Tuning a nanobody against an LprI-like domain

The starting design is a 125-residue nanobody that lies against a mostly helical face of its target, the lysozyme inhibitor LprI-like N-terminal domain-containing protein from Chromobacterium alticapitis.

Target sequence: MRWPGMGKLGWIGMAGGWLMAASSVLAGPEQPEYQCGQQYRTTQDISDCLGKVVDNLELELTRYLEAAQRRIDRENDKKPDLQGEQAAWRQCVSAHCGDAYDYWRDGSIPYIEAPLCSIRLARERTHHIWEAFLTYPDSTPPLLPEPQL

Starting nanobody: DVQLVESGGGSVQAGGSLRLSCAASGKTNGIFAMGWFRQAPGKEREGVAAGNFISGSTYYADSVKGRFTVSLDNAENTVYLQMNSLKPEDTALYYCAAGLFFSSLLLKPSRYDYWGQGTQVTVSS

Folding the sequences together gives this model.
């Protein structure tokens, strides 16, 4: 028995090119990782480009973590342990992104998809740290700018 | 977790060679890079050589270029360091490290999440 609807989906109106064009046309120039595939052609050059994106995001996350720890050390005698929290977060990201890589490894471009997983999670992490520790409940400006997602 | 086991250290005269190996075990599917670091007494741990399992790129400290070769076995999650033309200043405790995140800074210790116990390399004059 064949899969029902496989040849009868209205996806012909999608014209596969629209899906590809949407990803290409709407890819934001604001996100440097999407530029790596446009600027480079070899696996090594694309991978090195994506590695630099990860390195820059980890540098930014470190900057936000250090600012948050400085505020905690000044303002809280219970002293939350952001270093320990960050270690647990890295373990979680590695487990998830490693499993996602293994699940998709033969059906995609893994040297692009693997670092994209950590890139997305690193941006979210920086924003969570900012929201939790670097903002105020009143109109006082945050200690650092809101990080871009 | 990931466990790293180094082997191949020892004593050798200047000009000699040694080959280090390090096997990763445990949940290794999250490892993107492995590298070799060294620490001499009274000095900070420094990057020696490293490789990216996904791209195959390799990186070397200037002090070891042309003498040391790192190689990767993706199937076994193992990294090797062939050390030729050894000098007394290469004497150090050598550590294997594994990194969970993609990076272009693979000679930086801060990019690595798991560390081996170290294997001693001693080069006598």
């Amino acid at each position: 028995m064949r899969w029902p609807g496989m040849g009868k989906l209205g996806w012909i109106g999608m014209a596969g090119g629209w899906l590809m064009a949407a990803s290409s046309v709407l890819a934001g120039p604001e996100q440097p990782e999407y530029q790596c595939g446009q600027q480079y052609r070899t696996t090594q050059d694309i991978s090195d480009c994506l590695g630099k994106v990860v390195d820059n995001l980890e540098l930014e996350l470190t900057r936000y973590l250090e600012a948050a720890q400085r505020r905690i050390d000044r303002e809280n005698d219970k002293k939350p342990d952001l270093q320990g929290e960050q270690a647990a977060w890295r373990q979680c990201v590695s487990a998830h992104c490693g499993d996602a890589y293994d699940y998709w490894r033969d059906g995609s471009i893994p040297y692009i998809e693997a670092p994209l997983c950590s890139i997305r999670l690193a941006r979210e992490r920086t924003h969570h740290i900012w929201e939790a520790f670097l903002t105020y409940p009143d109109s006082t400006p945050p200690l650092l700018p809101e990080p871009q997602l | 977790d990931v466990q790293l086991v180094e082997s191949g250290g020892g004593s050798v005269q200047a000009g000699g060679s040694l080959r280090l190996s390090c096997a990763a075990s445990g949940k290794t599917n999250g490892i993107f890079a492995m590298g070799w670091f060294r620490q001499a007494p009274g000095k900070e741990r420094e990057g020696v050589a490293a490789g990216n399992f996904i791209s195959g790129s390799t990186y070397y400290a200037d002090s070891v270029k042309g003498r040391f070769t790192v190689s990767l076995d993706n199937a076994e999650n193992t990294v090797y360091l062939q050390m030729n033309s050894l000098k007394p200043e290469d004497t150090a405790l050598y550590y294997c490290a594994a990194g969970l995140f993609f990076s272009s800074l693979l000679l930086k210790p801060s990019r690595y999440d798991y560390w081996g116990q170290g294997t001693q390399v001693t080069v006598s004059s």

Numbering runs sequentially along each chain and follows no antibody scheme. All three binding loops touch the target. CDR1 meets its Asp99 and Asp102, CDR2 reaches its Asp48 and Tyr111, and CDR3 sets phenylalanines against its helices and polar side chains against its Asp55, Glu58 and Arg90.

Every structure and outcome here is computed, with nothing measured. Each trial makes substitutions in the parent sequence, the best nanobody so far, and is compared with it.

How would serine 103 to leucine change the binder's engagement with the target?

Result: It greatly weakens predicted engagement. Ser103, in CDR3, hydrogen bonds to target Asp55, and with leucine no reliable pose emerges. The lost hydroxyl, the added bulk or both could be responsible.

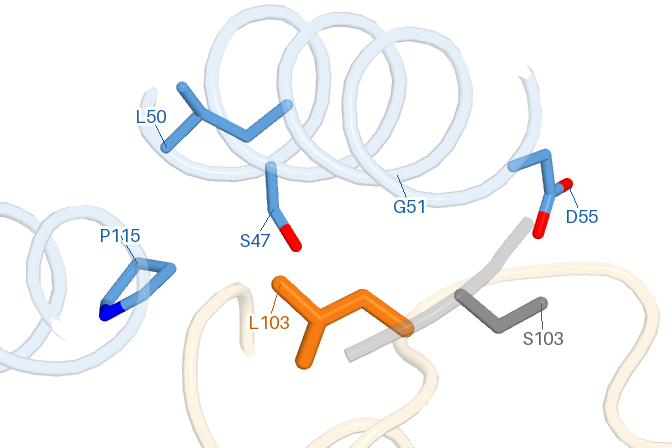
Serine 103 to leucine near target Ser47, Leu50 and Asp55, with the old side chain gray, the new one orange and target residues blue. In every panel, a dashed line is a polar contact in that particular model; some don't hold up in repeat predictions, and the text doesn't count them.

What do asparagine 29 to serine and isoleucine 54 to valine do to binding?

Result: Nothing notable; predicted binding holds steady. In CDR1, Asn29 hydrogen bonds to the target's Gly98 backbone, Asp99 and Asp102, which the shorter serine only grazes. In CDR2, valine keeps isoleucine's packing on target Tyr101 and Tyr111 and adds Ala114. Neither substitution is kept.

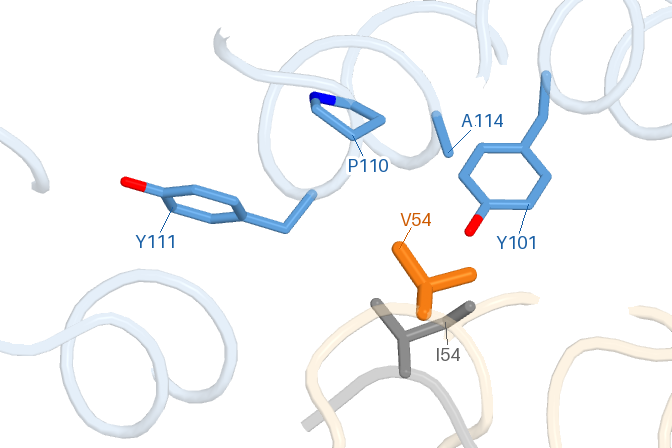
Isoleucine 54 to valine near target Tyr101, Tyr111 and Ala114.

Does asparagine 29 to valine make this a weaker binder?

Result: Not weaker, just about equivalent in the prediction. Valine's side chain cannot hydrogen bond and only brushes the target around Asp99 and Asp102. Asparagine stays, though its bonds seem dispensable, perhaps because water serves those acids equally well.

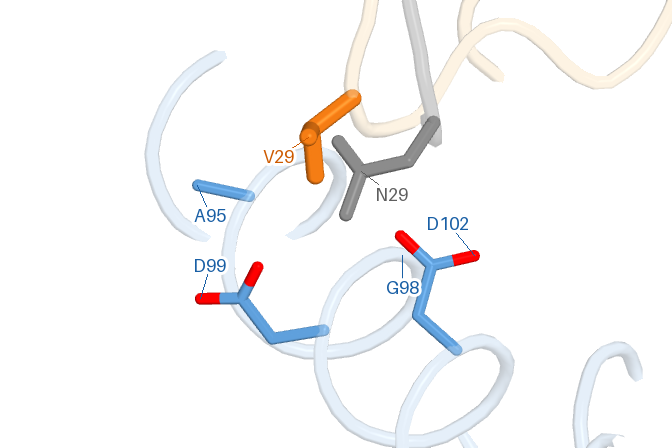
Asparagine 29 to valine near target Gly98, Asp99 and Asp102.

How would arginine 111 to histidine change engagement?

Result: It leaves predicted engagement about the same. The binder's Arg111, in CDR3, forms salt bridges with target Asp55 and Glu58. Histidine, shorter and mostly neutral, hardly reaches them, at no evident cost.

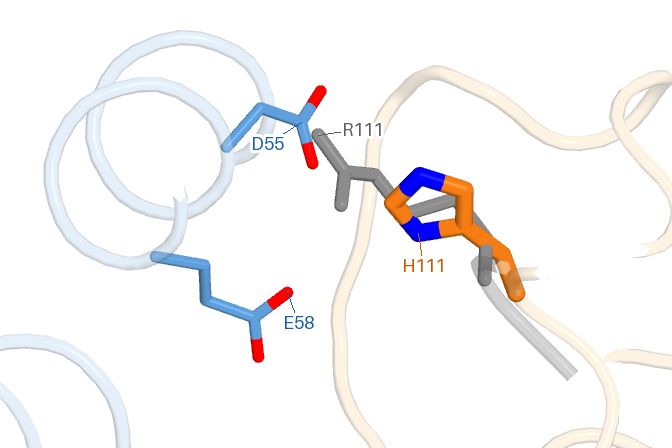
Arginine 111 to histidine near target Asp55 and Glu58.

What does arginine 111 to leucine do to binding?

Result: Computed binding holds steady. Leucine gives up the salt bridges and only skims target Arg90. Arginine remains in the parent sequence, but its charge pairing appears to add little overall.

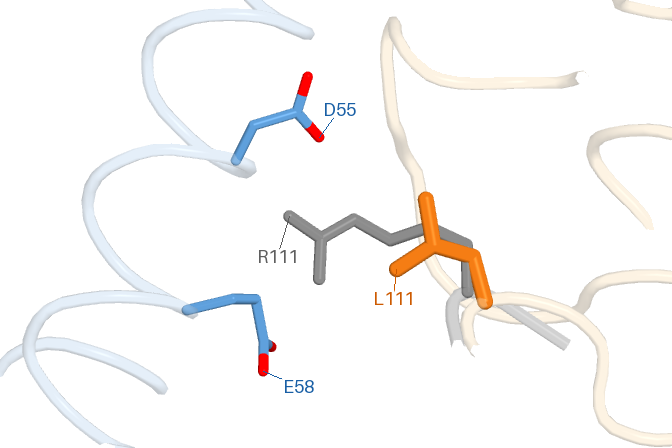
Arginine 111 to leucine near target Asp55 and Glu58.

Does serine 104 to alanine weaken the binder?

Result: No, it is predicted to be stronger. This CDR3 residue loses its side-chain hydrogen bond to target Asp55 but keeps the backbone one, and its packing spreads from target Lys52 to Asp48 and Gly51. A methyl group may suit this close approach to the helix better than a hydroxyl that must shed water. Ala104 joins the parent sequence.

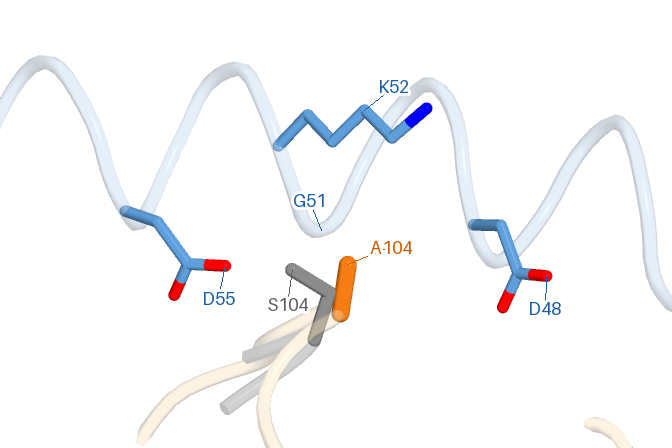
Serine 104 to alanine near target Asp48, Gly51, Lys52 and Asp55.

How would leucine 100 to methionine, together with alanine 104 to serine, change engagement?

Result: The pair weakens predicted engagement. Leu100, in CDR3, packs against target Gln91 and Ser94, whereas methionine only grazes Ser94. Ser104 regains its side-chain bond to target Asp55, but serine has already fared worse than alanine here, so methionine cannot be singled out. Both are dropped.

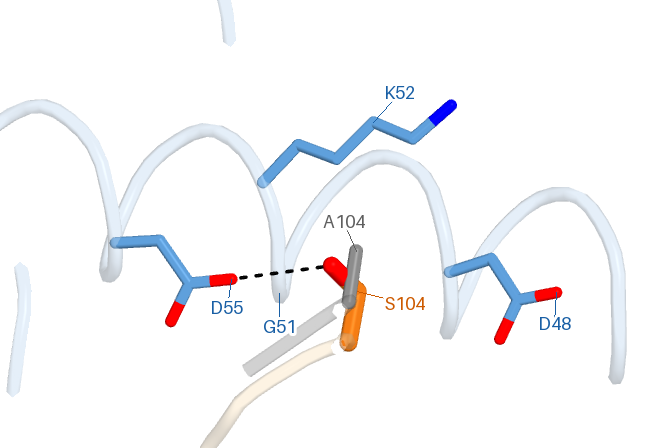
Alanine 104 to serine near target Asp48, Gly51, Lys52 and Asp55.

What does serine 55 to aspartate do to binding?

Result: It sharply weakens predicted binding. Both side chains at this CDR2 position hydrogen bond to target Ser47, while the binder's Ile54 and Phe101 lose some packing. Those shifts hardly explain so large a drop. One possibility is that a negative charge is unwelcome near a helix that carries the target's Asp48.

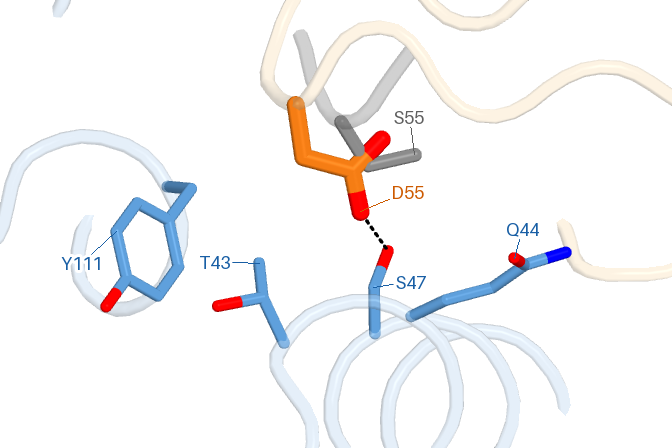
Serine 55 to aspartate near target Thr43, Gln44, Ser47 and Tyr111.

Is the binder weaker with tyrosine 59 to asparagine?

Result: Yes, the prediction is a weaker binder. Tyr59, in CDR2, both packs against and hydrogen bonds to target Asp48. Asparagine makes no lasting contact, probably because it lacks the reach that the ring gives tyrosine's hydroxyl.

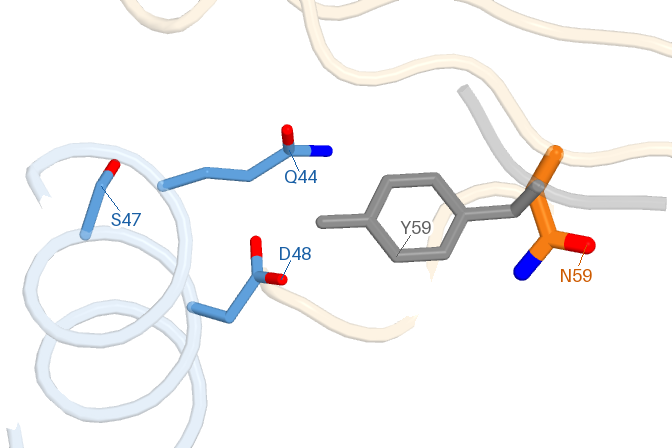
Tyrosine 59 to asparagine near target Gln44, Ser47 and Asp48.

How would phenylalanine 102 to leucine change engagement?

Result: It strengthens predicted engagement. Phe102, in CDR3, rests on target Ser47, Leu50 and Pro115. Leucine keeps these and adds Gly51, suggesting that a smaller, branched hydrophobe fits better between the helices. Elsewhere, CDR1 gains contacts while CDR2 loses some. Leu102 is carried forward.

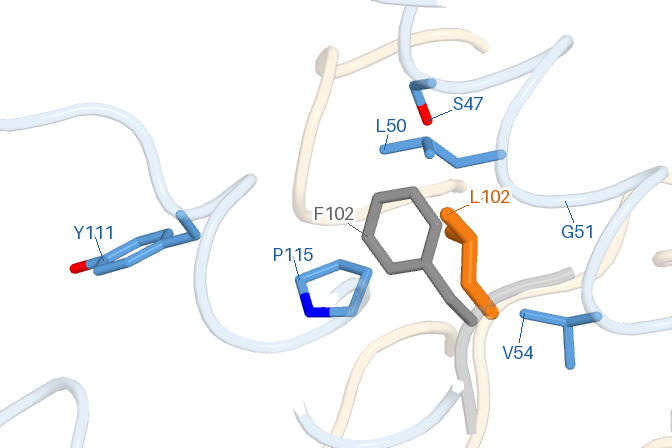
Phenylalanine 102 to leucine near target Ser47, Leu50, Gly51 and Pro115.

What does phenylalanine 53 to arginine do to binding?

Result: Nothing notable in the prediction. Neither side chain at this CDR2 position holds a contact with the target, which may be why such different chemistry is tolerated. Phenylalanine stays.

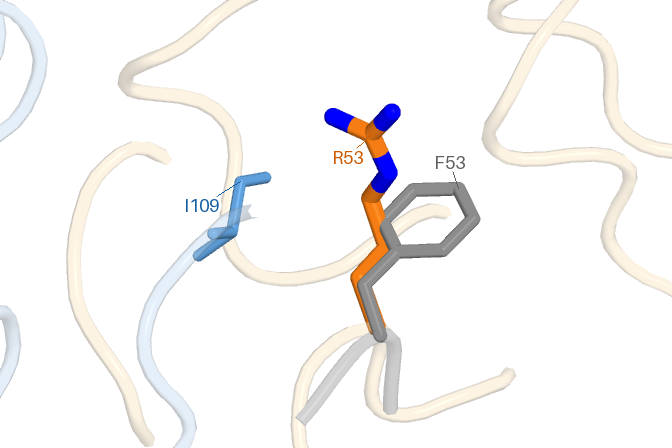
Phenylalanine 53 to arginine near target Ile109.

Does aspartate 113 to leucine make a weaker binder?

Result: Yes, a far weaker one is predicted. Asp113, in CDR3, forms a salt bridge with target Arg90, and the leucine variant cannot be placed on the target with confidence. This charge pair may anchor the loop, although the aspartate could also support the loop's own shape.

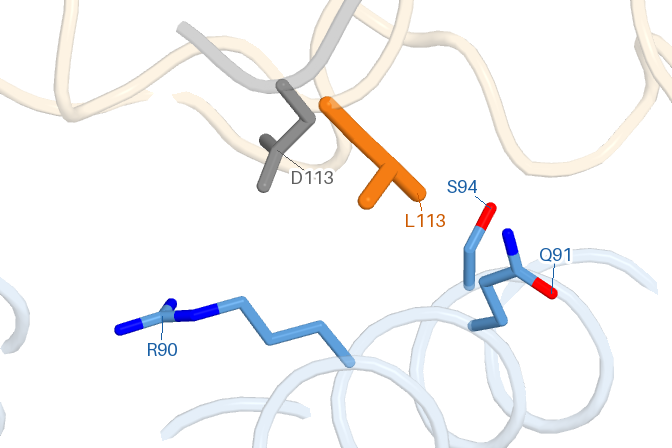
Aspartate 113 to leucine near target Arg90, Gln91 and Ser94.

How would serine 110 to threonine change engagement?

Result: It leaves computed engagement essentially unchanged. This CDR3 position has no persistent target contact before or after, so the extra methyl seems to have nothing to grip. Serine stays.

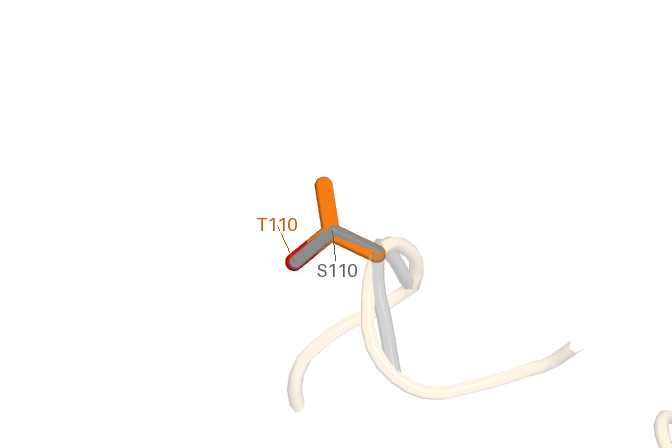
Serine 110 to threonine, with no target residue close enough to draw.

What does isoleucine 54 to glycine do to binding?

Result: It weakens predicted binding. Ile54 packs against target Tyr111, which glycine scarcely touches. Polar contacts are both gained and lost elsewhere, but the likeliest cause is the missing hydrophobic side chain, perhaps along with a floppier CDR2.

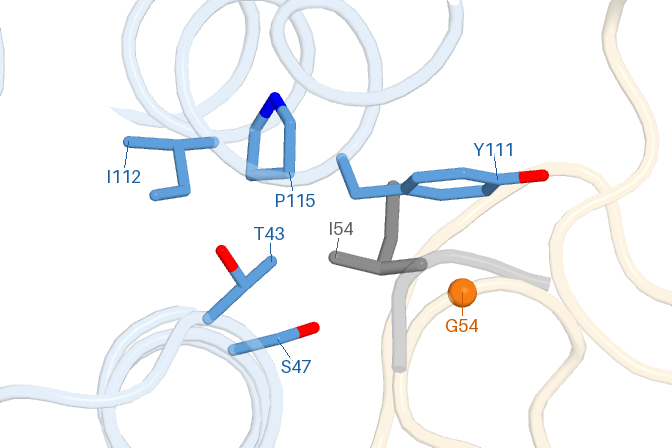
Isoleucine 54 to glycine near target Tyr111, Ile112 and Pro115.

Would phenylalanine 32 to methionine weaken the binder?

Result: Not weaker; stronger, in fact, as modelled. Both side chains at this CDR1 position lie against target Ala114 and Pro115, so the contacts do not explain the gain. Flexible methionine may follow that nonpolar surface more closely than a rigid ring. Met32 enters the parent sequence.

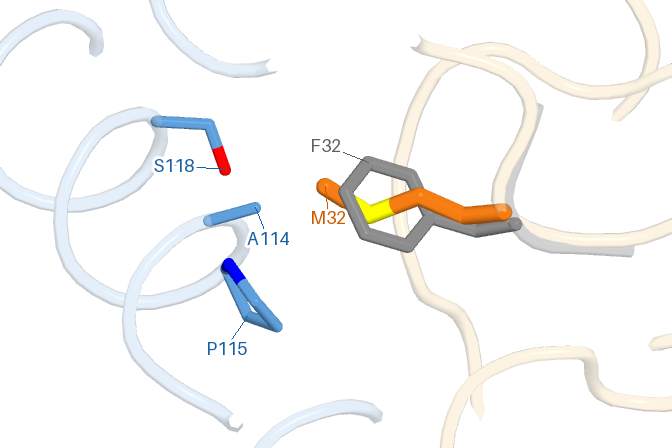
Phenylalanine 32 to methionine near target Ala114, Pro115 and Ser118.

How would isoleucine 54 to valine, on its own, change engagement?

Result: It leaves predicted engagement much as it is. In this parent sequence Ile54 packs on target Pro115, and valine touches both Pro115 and Tyr111. Either branched hydrophobe seems sufficient, and isoleucine stays.

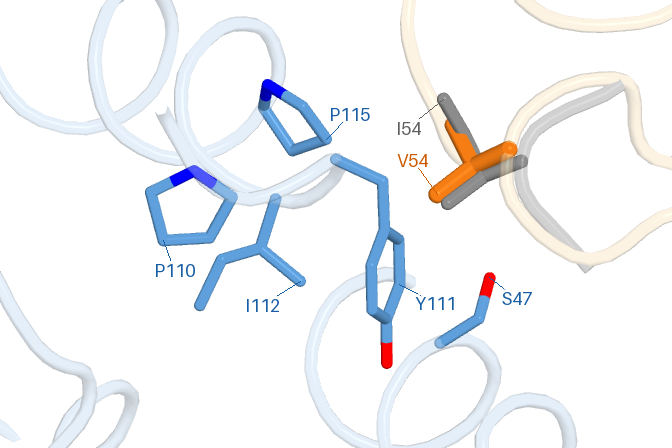
Isoleucine 54 to valine near target Tyr111, Ile112 and Pro115.

What do isoleucine 54 to valine and arginine 111 to lysine do to binding?

Result: Together they strengthen predicted binding, and both are kept. Valine again adds target Tyr111 to the contact with Pro115. The binder's Arg111 pairs only with target Asp55 in this parent sequence, while lysine bridges to Glu58 as well. Since valine alone makes no clear difference, the gain points to lysine, by itself or in combination. Arginine's earlier replacements cost nothing, so lysine's particular fit may matter more than charge alone.

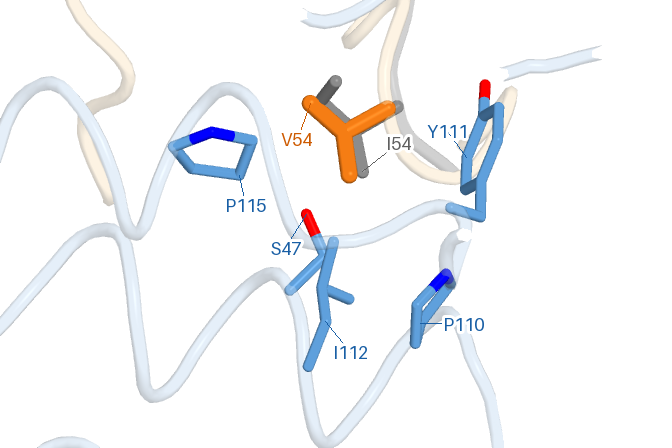
Isoleucine 54 to valine near target Pro110, Tyr111 and Pro115.

The best design overall carries Met32, Val54, Leu102, Ala104 and Lys111. It has a confidently modelled interface and is predicted to bind far better than the starting nanobody.

Final nanobody: DVQLVESGGGSVQAGGSLRLSCAASGKTNGIMAMGWFRQAPGKEREGVAAGNFVSGSTYYADSVKGRFTVSLDNAENTVYLQMNSLKPEDTALYYCAAGLFLSALLLKPSKYDYWGQGTQVTVSS

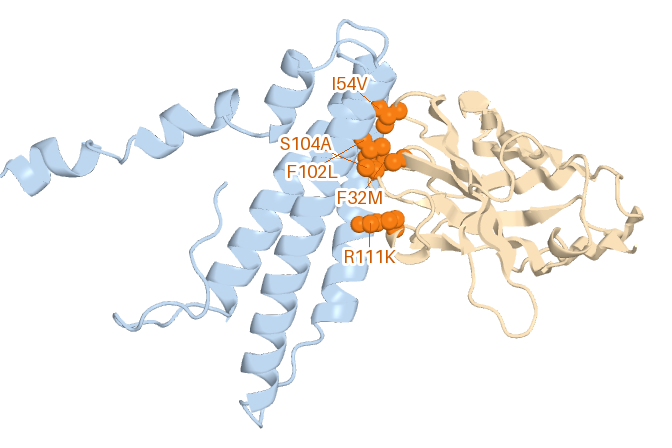
The whole final complex, with the target pale blue, the binder pale orange and side chains that differ from the start as orange spheres.

For this target, the predictions favor compact or flexible nonpolar side chains at the close contacts. That means leucine at binder position 102 against target Leu50, Gly51 and Pro115, alanine at 104 against target Lys52, and methionine at 32 over target Ala114 and Pro115. Position 54 does best with valine or isoleucine near target Tyr111. The binder's Leu100 and Phe101 also pack against the helices, though neither is tested alone.

Among polar contacts, the predictions favor keeping binder Ser103 on target Asp55, binder Asp113 on target Arg90 and binder Tyr59 on target Asp48. Lysine at 111, alongside Val54, suits the target's Asp55 and Glu58. Binder positions 29, 53 and 110 tolerate the substitutions tried. The ones to avoid are leucine at 103 or 113 and aspartate at 55, which bring the largest predicted losses, followed by asparagine at 59 and glycine at 54.